# Reading a nanobody interface through its mutants

Our target was a RiboL-PSP-HEPN domain-containing protein from Gammaproteobacteria.

Target sequence: MREFSFPKAITLRLNLDRDDKARGFPSAAAEDIPIIEKNRSEILGAMITIEDRIIEAMSKYLFKECQERRNFFINEIIGTSDFSFAFKRKAFTRMLEKFDLLDSGSIKELKSNLNKLMQWRNAFAHGQVIHDHHDGYILKYYSGGHQELVLNDDFFEEAEETFRSCLYVCNGIIQSREAET

Starting nanobody, numbered sequentially along the chain: QVQLVESGGGLVQAGGSLRLSCAASGRTFSIFSMGWFRQAQGKEREFVATINSKTGSTYYTNSVKGRFTISRDDATNTVYLQMNSLKPEDTAIYYCAASYFNLKIGVIPEGAVPYWGQGTQVTVSS

Here is the predicted structure of the unmutated complex.
Amino acid sequence: MREFSFPKAITLRLNLDRDDKARGFPSAAAEDIPIIEKNRSEILGAMITIEDRIIEAMSKYLFKECQERRNFFINEIIGTSDFSFAFKRKAFTRMLEKFDLLDSGSIKELKSNLNKLMQWRNAFAHGQVIHDHHDGYILKYYSGGHQELVLNDDFFEEAEETFRSCLYVCNGIIQSREAET
Amino acid sequence: QVQLVESGGGLVQAGGSLRLSCAASGRTFSIFSMGWFRQAQGKEREFVATINSKTGSTYYTNSVKGRFTISRDDATNTVYLQMNSLKPEDTAIYYCAASYFNLKIGVIPEGAVPYWGQGTQVTVSS
Repeated sequence: MREFSFPKAITLRLNLDRDDKARGFPSAAAEDIPIIEKNRSEILGAMITIEDRIIEAMSKYLFKECQERRNFFINEIIGTSDFSFAFKRKAFTRMLEKFDLLDSGSIKELKSNLNKLMQWRNAFAHGQVIHDHHDGYILKYYSGGHQELVLNDDFFEEAEETFRSCLYVCNGIIQSREAET
Repeated sequence: QVQLVESGGGLVQAGGSLRLSCAASGRTFSIFSMGWFRQAQGKEREFVATINSKTGSTYYTNSVKGRFTISRDDATNTVYLQMNSLKPEDTAIYYCAASYFNLKIGVIPEGAVPYWGQGTQVTVSS
């Protein structure tokens, strides 16, 4: 099964010679726009991948004995547009708790990481990238108020690690077997 | 970033003992399951033992139960594999492994392992 490969941190440099001072917030440099849009696409794609893996993990765990029932669950219930990512996150983590599949600390970390991914997906889907003289590229978005996210190497390293953490939990459930004695 | 460094491998006669160590650095020790895999020449890598990072629960493959003991020291971020009553079929490269979660419904699947050590050779002569 192909593992999603999250890109390295966006390679942005603060361009102090850009003429963007008239607006108070510099716009992205033309040469950086393709990199920013690639990273936006990768983050949005990562979210789709995680959502699909959550659906797969739940369907295989709950209906492993019957492919027909698993397909109905995926196609007619959990995979429909009526069920948001927030709902799938809740259902998945509740399943893990109910059936004691992960310890409580791991479930707490997974909940936090899935929430981070959801917030970042919303930020990148709706936000505007600006260039700041001190912080470099910043994603500005609205989420219960005005929010900013500095798009630096630390952020993209955290995003990759957060994505990988969620991905490997899902893969573990999907690939799991009964314990050998 | 997570780094795993194995040590303690070597040549030992059948019936002997070795203790493998795996030093972990970075974020690994607070949230990971730690374990050992091994690969004999010409064979696929196989699960040996795992220890849950939070509860201390252990799992072993059948061929090593009663002979191998996995343990951890949180103060040093180190996982150990005590190997007793060694047999020639235990000859392999032993790999330390770390996973993001403590999966309770089975042993750690290989596909759930994001981090591997370099491996340490264990050779058991007859």

All the structures and binding effects here came from calculation, not experiment.

## 1. F101N

We began in the binder's CDR3 loop with F101N. Phe101 lay against target Leu102, Tyr168, Val169 and Gly172.

The mutant was predicted to bind worse, so the starting design remained our incumbent, the best so far. No reliable binding position emerged. A small, polar asparagine was probably a poor substitute for a ring on this greasy patch.

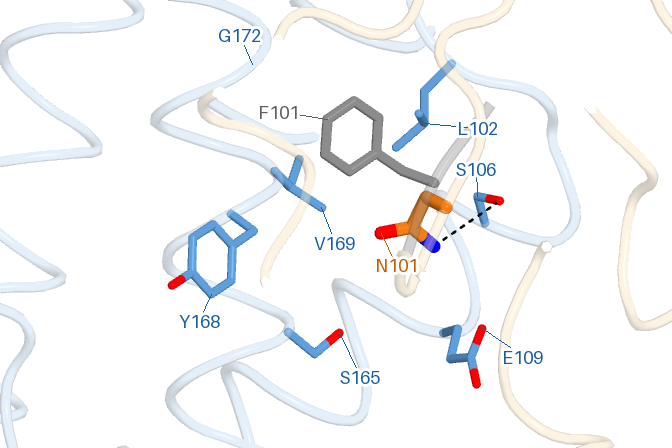
F101N is shown near target Leu102, Tyr168 and Val169, with the old side chain gray, the new one orange and target residues blue. In every panel, a dashed line is a polar contact in that particular model; the discussion ignores those that don't recur across predictions.

## 2. R27I+F101L+K104L

Next came R27I+F101L+K104L. Binder Arg27, in CDR1, had no steady contact, while Phe101 occupied the hydrophobic patch. Binder Lys104, in CDR3, lay along target residues Asp100 to Asp103, forming a salt bridge with Asp100 and a backbone-to-backbone hydrogen bond with Leu101.

The calculation disfavored this mutant, and its placement was uncertain. Losing the ring or the salt bridge could have been responsible, but we could not separate their effects.

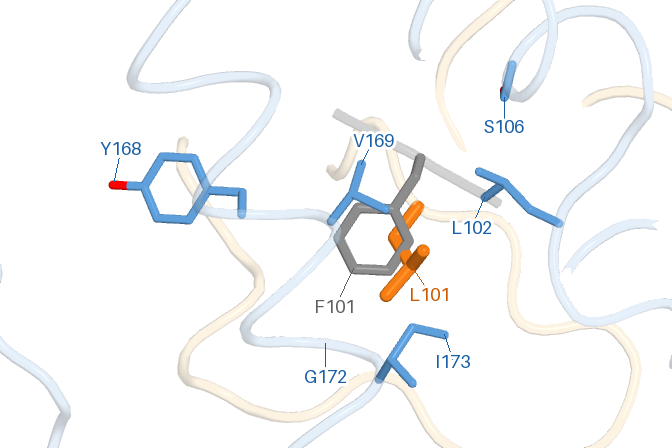
F101L is shown among target Leu102, Tyr168, Val169 and Ile173.

## 3. I31L+F32L

I31L+F32L changed neighboring residues in the binder's CDR1, neither of which touched the target consistently.

Predicted binding improved, and this mutant became the incumbent. Binder Leu31 still had no steady partner, but Leu32 now rested against target Ser106 and Glu109. Leucine may have fitted that helix surface better than a broad, rigid ring, although neither mutation was tried alone.

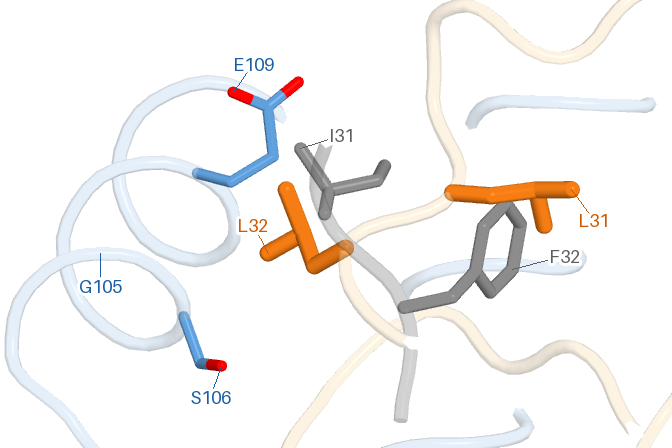
I31L+F32L is shown beside target Gly105, Ser106 and Glu109.

## 4. T55K+K104R+G106K

T55K+K104R+G106K introduced basic residues into CDR2 and CDR3. Binder Thr55 had no lasting contact, Lys104 paired with target Asp100, and binder Gly106 grazed target Arg177 and Ala179.

This was expected to be a much weaker binder, and it could not be placed with confidence. Arginine preserved the charge at binder position 104, but perhaps not the geometry. Replacing glycine could also have restricted the loop's backbone.

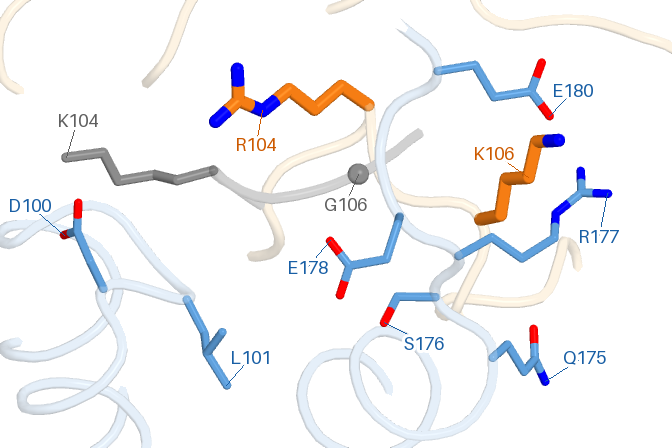
K104R+G106K is laid onto the incumbent's pose, near target Asp100, Leu101 and Arg177.

## 5. L32F+Y100R

L32F+Y100R restored the original CDR1 phenylalanine and altered CDR3. Binder Leu32 had touched target Ser106 and Glu109. Binder Tyr100 had hydrogen-bonded to target Glu161 and leaned against it, along with Arg164, Ser165 and Tyr168.

Predicted binding was sharply reduced, leaving no dependable pose. The starting design had accommodated Phe32, so suspicion fell mainly on Y100R, which removed a ring and may have brought positive charge too near target Arg164.

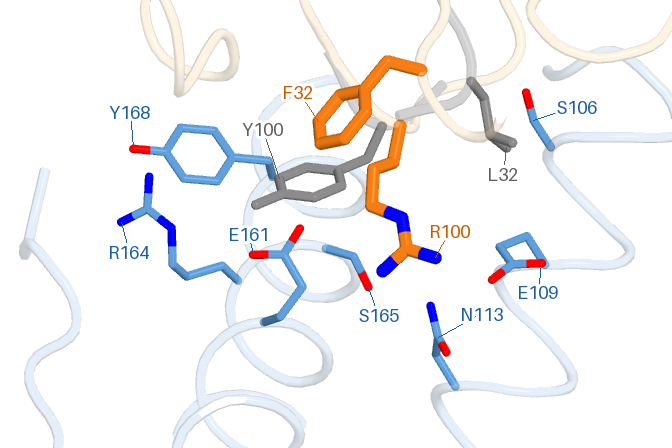
L32F+Y100R is overlaid on the incumbent's pose, with target Ser106, Glu109, Glu161 and Arg164.

## 6. Y100W+Y115K

Y100W+Y115K replaced two CDR3 tyrosines. Binder Tyr100 lay along the target helix and hydrogen-bonded to its Glu161, while binder Tyr115 only brushed target Glu161 and Arg164.

The pair was strongly disfavored by the calculation, with no settled arrangement on the target. Tryptophan, though aromatic, was bulkier and lacked the hydroxyl, so it may have fitted poorly. The new lysine might also have been repelled by target Arg164.

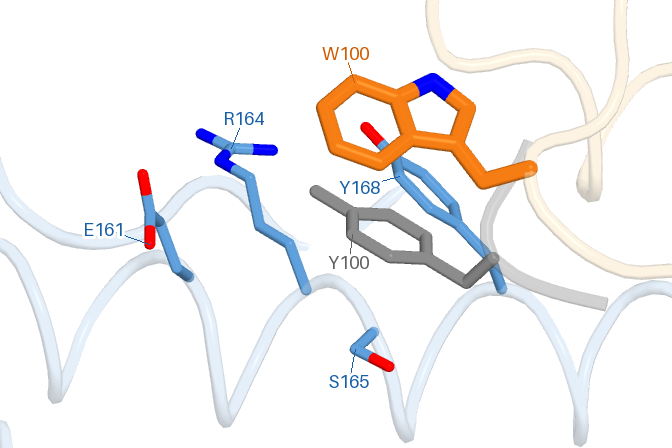
Y100W is shown against target Glu161, Arg164, Ser165 and Tyr168.

## 7. L103E+G106H+A112G

We stayed in CDR3 for L103E+G106H+A112G. Binder Leu103 rested on target Leu102. Binder Gly106 skimmed target Arg177 and Ala179, and binder Ala112 lightly met target Tyr168, Asn171, Gly172 and Gln175.

The mutant was predicted to bind far worse, and its contacts could not be trusted. One plausible cost was placing glutamate beside a hydrophobic target residue in an already acidic loop, though the other mutations may have contributed.

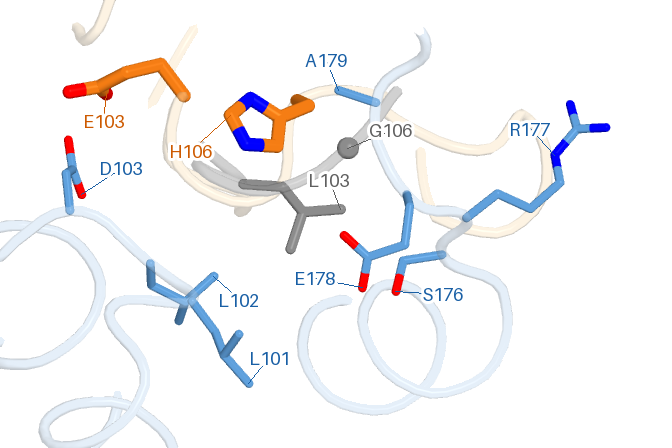
L103E+G106H is laid onto the incumbent's pose, near target Leu102, Asp103, Arg177 and Ala179.

## 8. S99A+I108L+A112G

S99A+I108L+A112G also fell within CDR3. Binder Ser99 and Ile108 had no steady contacts, and Ala112 just reached the target helix around its Gly172.

Predicted binding improved greatly, and all three mutations were carried forward. The new residues touched the target no more than the old ones had. Elsewhere, however, binder Arg27 gained a salt bridge with target Glu161, and the backbone of binder Glu110 hydrogen-bonded to target Gln175. Binder Tyr100 lost its hydrogen bond to target Glu161 and its contact with target Tyr168, while binder Lys104 lost contact with target Asp103.

Perhaps the loop settled more comfortably against the helix, but no single mutation could be credited.

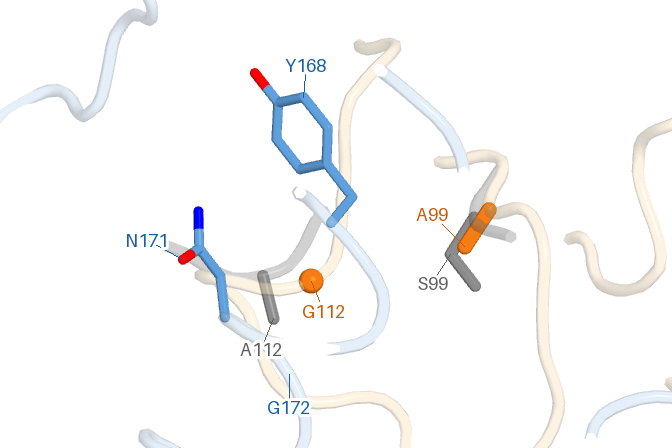
S99A+A112G is shown with target Tyr168, Asn171 and Gly172.

## 9. N102R+P114F

N102R+P114F changed CDR3 residues that bonded through their backbones. Binder Asn102 hydrogen-bonded to target Asp103 and Ser106. Binder Pro114 did so to target Arg164 and also sat against target Tyr168.

These mutations were predicted to weaken binding substantially, and no convincing pose remained. Exchanging proline's constrained ring for a bulky phenylalanine may have disturbed the loop, although the arginine could not be cleared of blame.

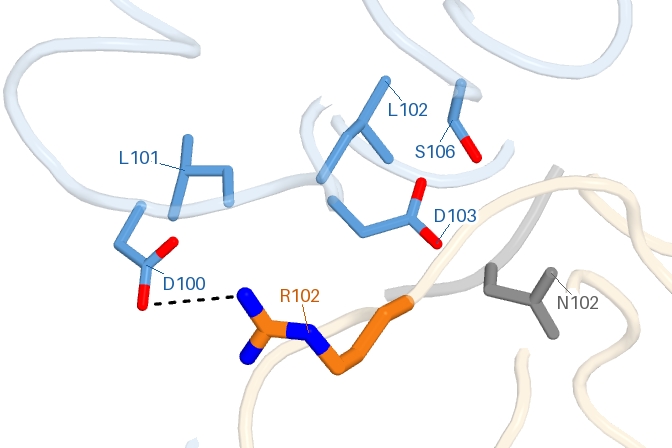
N102R is shown near target Leu102, Asp103 and Ser106.

## 10. R27Y+Y100D

Then came R27Y+Y100D. By now, binder Arg27 formed salt bridges with target Glu157 and Glu161, and binder Tyr100 contacted target Glu161, Arg164 and Ser165.

The calculation heavily disfavored this mutant. The nanobody shifted, and neither new residue held a steady contact. Binder Ser30 and Asn52 lost their hydrogen bonds to target Glu161 and Asp103, respectively, and binder Leu32 left target Ser106. Aspartate probably could not replace the ring's packing and may have been repelled by target Glu161, with R27Y possibly adding to the cost.

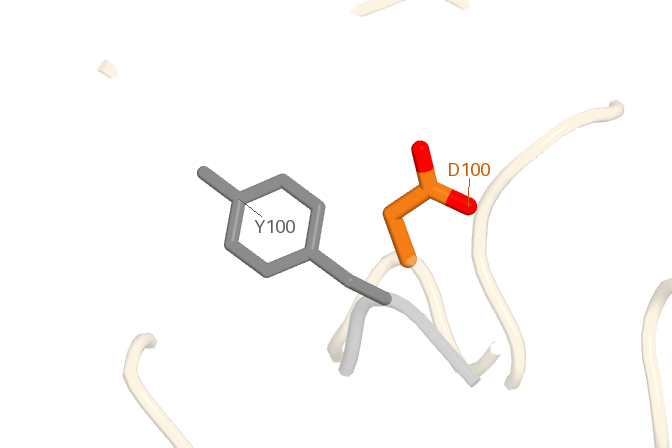
Y100D is shown with the old binder laid onto the new pose and no target residue close enough to draw.

## 11. Y100L+G112A

Y100L+G112A replaced binder Tyr100, which lay against target Glu161, Arg164 and Ser165, and restored a methyl group at binder Gly112, which skimmed the same helix.

Predicted binding was greatly reduced. The pose moved, leaving binder Leu100 without a steady partner and Ala112 with only glancing contacts. New contacts appeared, including binder Leu103 against target Gly172, but binder Arg27 lost its salt bridges and Ser30 its hydrogen bond. Leucine may have lacked the necessary flat surface, or alanine may have undone a useful loop shape.

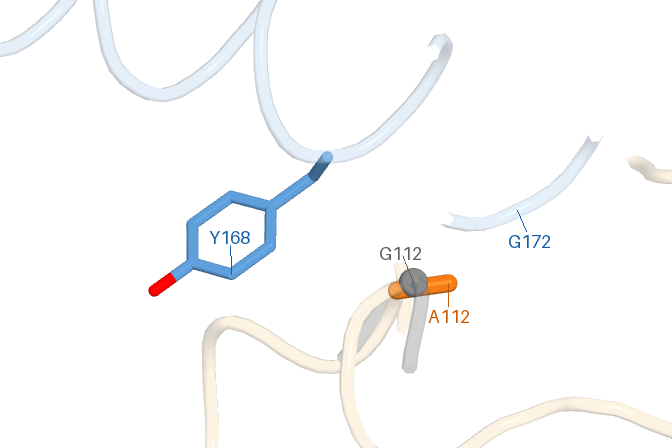
G112A is shown beside target Tyr168 and Gly172.

## 12. Y100S+L103A

Y100S+L103A shortened two CDR3 side chains. Binder Tyr100 covered the helix around target Arg164, while binder Leu103 made faint contacts that included target Leu102 and Ile173.

The result was expected to be a far weaker binder, with no clear placement. Serine kept a hydroxyl but had little of tyrosine's reach, so lost packing was a reasonable explanation, possibly compounded by the smaller alanine.

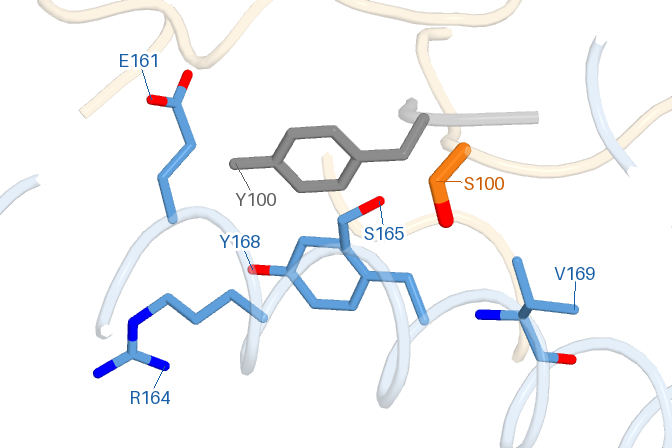
Y100S is shown facing target Glu161, Arg164, Ser165 and Tyr168.

## 13. N52L+Y100G+F101L

N52L+Y100G+F101L involved both sides of the site. Binder Asn52, in CDR2, hydrogen-bonded to target Asp103. Binder Tyr100 lay on the helix, and Phe101 touched target Leu102 and Val169.

The mutant was predicted to bind much worse and found no reliable pose. Removing adjacent rings and a polar partner together probably stripped away too much of the interface.

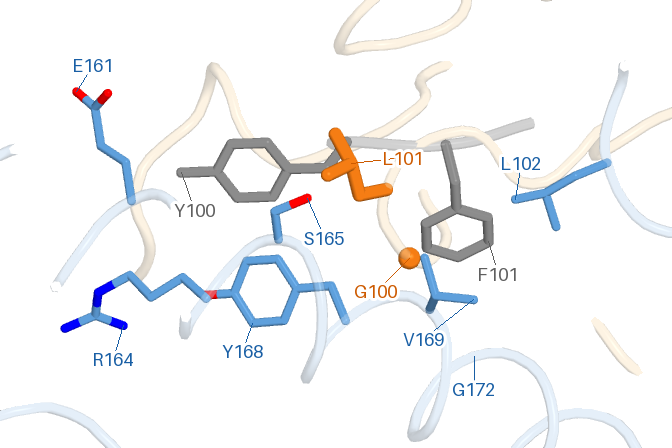
Y100G+F101L is shown with target Leu102, Glu161, Arg164 and Val169.

## 14. I105S

I105S stood alone. Binder Ile105, in CDR3, had touched target Ser176 in the starting design but had no steady contact in the incumbent.

The calculation favored this mutant, making it the new incumbent. Serine made no steady contact either, so the contacts did not explain the gain. A small polar residue may simply have suited an exposed loop position.

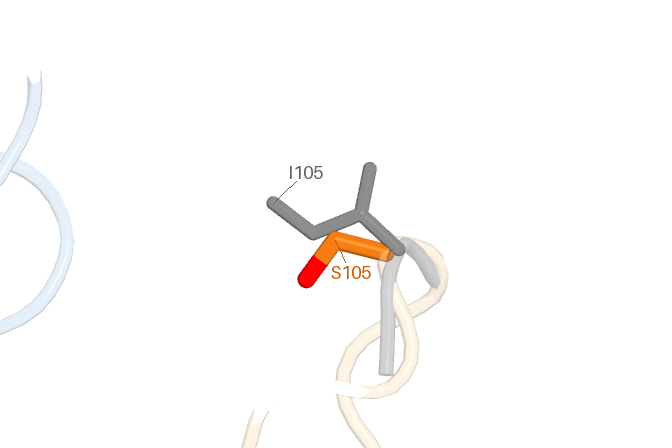
I105S is shown with no target residue near enough to draw.

## 15. R27H+G111H

R27H+G111H put histidines into CDR1 and CDR3. Binder Arg27 had paired with target Glu157 and Glu161, and the backbone of binder Gly111 had hydrogen-bonded to target Gln175.

Predicted binding was essentially unchanged, so the incumbent stayed. Binder His27 touched and hydrogen-bonded to target Glu157. Binder His111 kept the backbone bond and added packing against target Asn171 and Gln175. These contacts may have offset the lost salt bridges.

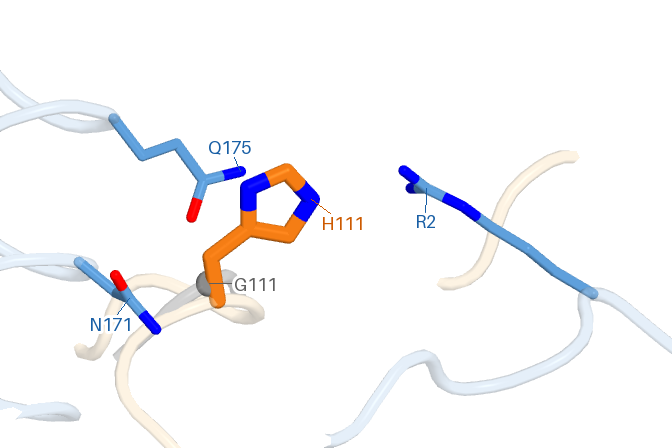
G111H is shown near target Arg2, Asn171 and Gln175.

## 16. N102Y

N102Y enlarged binder Asn102, whose backbone hydrogen-bonded to target Ser106 and to the backbone of target Asp103.

The mutant was predicted to bind about as well as the incumbent and was not adopted. Tyrosine preserved those bonds and also leaned on target Asp103. This suggested that the position worked mainly through its backbone, with little to gain from the extra packing.

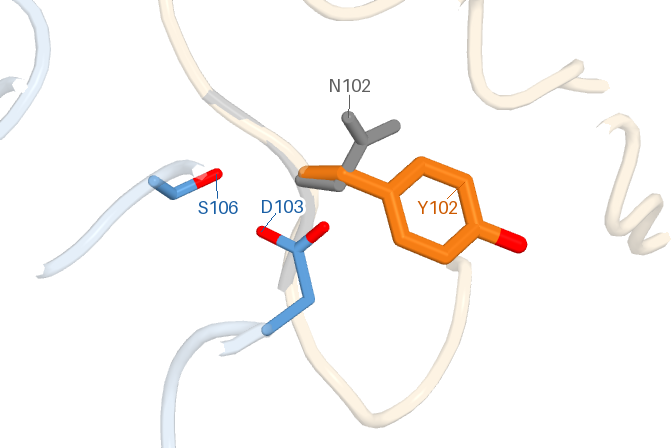
N102Y is shown beside target Asp103 and Ser106.

## 17. R27H+K104V

R27H+K104V replaced binder Arg27, salt-bridged to target Glu157 and Glu161, and binder Lys104, salt-bridged to target Asp100 and backbone-bonded to target Leu101.

The pair was predicted to weaken binding severely, and no trustworthy pose emerged. Because R27H had been tolerated alongside G111H, K104V was the likelier cause. A short, uncharged valine could not have reproduced lysine's ion pair.

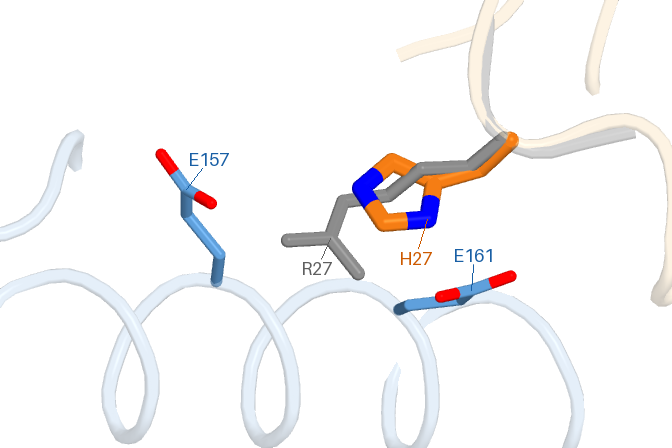
R27H is overlaid on the incumbent's pose, beside target Glu157 and Glu161.

## 18. K104F

K104F changed only binder Lys104, the partner of target Asp100 and Leu101.

The mutant was strongly disfavored by the calculation. Phenylalanine merely brushed target Asp103, and the salt bridge and backbone bond were gone. Binder Lys54 gained a salt bridge with target Glu109, while binder Pro109 lost contact with target Gln175. This isolated mutation suggested that lysine anchored CDR3 to the target's acidic loop.

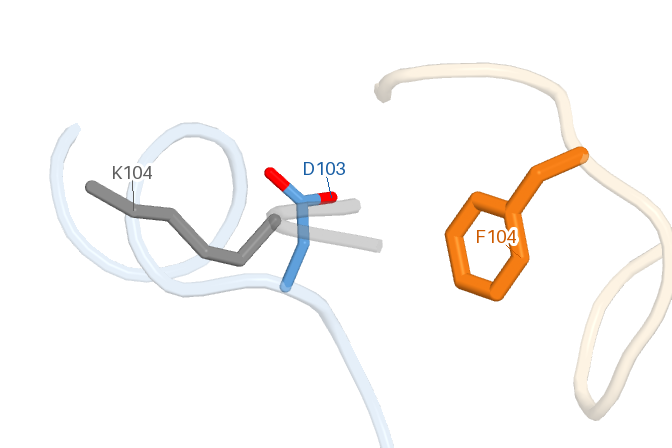
K104F is shown near target Asp103, with the old binder laid onto the new pose.

## What the predictions favored

The best design came from mutant 14. It carried I31L+F32L+S99A+I105S+I108L+A112G and was predicted to bind far better than the start.

Final sequence: QVQLVESGGGLVQAGGSLRLSCAASGRTFSLLSMGWFRQAQGKEREFVATINSKTGSTYYTNSVKGRFTISRDDATNTVYLQMNSLKPEDTAIYYCAAAYFNLKSGVLPEGGVPYWGQGTQVTVSS

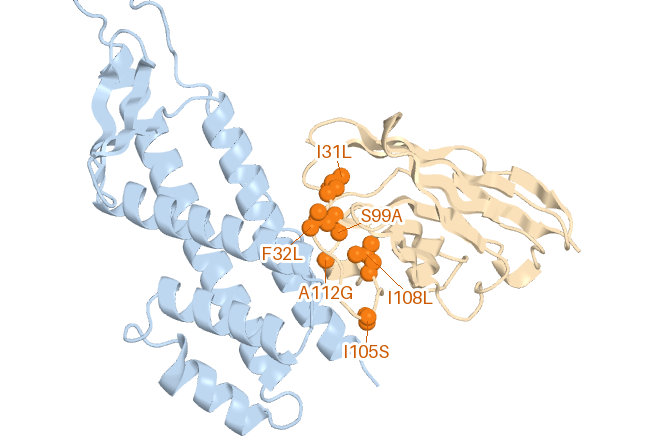
The final complex is shown with the target pale blue, the binder pale orange and side chains that differ from the start as orange spheres.

So what did this target want? The predictions favored binder Tyr100 against target Glu161, Arg164 and Ser165, a hydrophobic ring at binder Phe101 against target Val169, and binder Lys104 reaching target Asp100. Backbone hydrogen bonds surrounded this core, joining binder Asn102 to target Asp103 and Ser106, binder Glu110 and Gly111 to target Gln175, and binder Pro114 to target Arg164.

In CDR1, the favored designs offered leucine at position 32 to target Ser106 and Glu109, and arginine at position 27 to target Glu157 and Glu161. In CDR3, they had small residues at positions 99, 105 and 112, although only I105S was tested alone. N102Y and R27H+G111H were tolerated without predicted gain.

The predictions argued against replacing binder Tyr100, Phe101 or Lys104. Every mutant that did so was disfavored, though Tyr100 was never changed alone. More tentatively, since these mutations also came in combinations, they warned against bulky residues at binder positions 106 and 114, and against an acidic or shortened side chain at 103.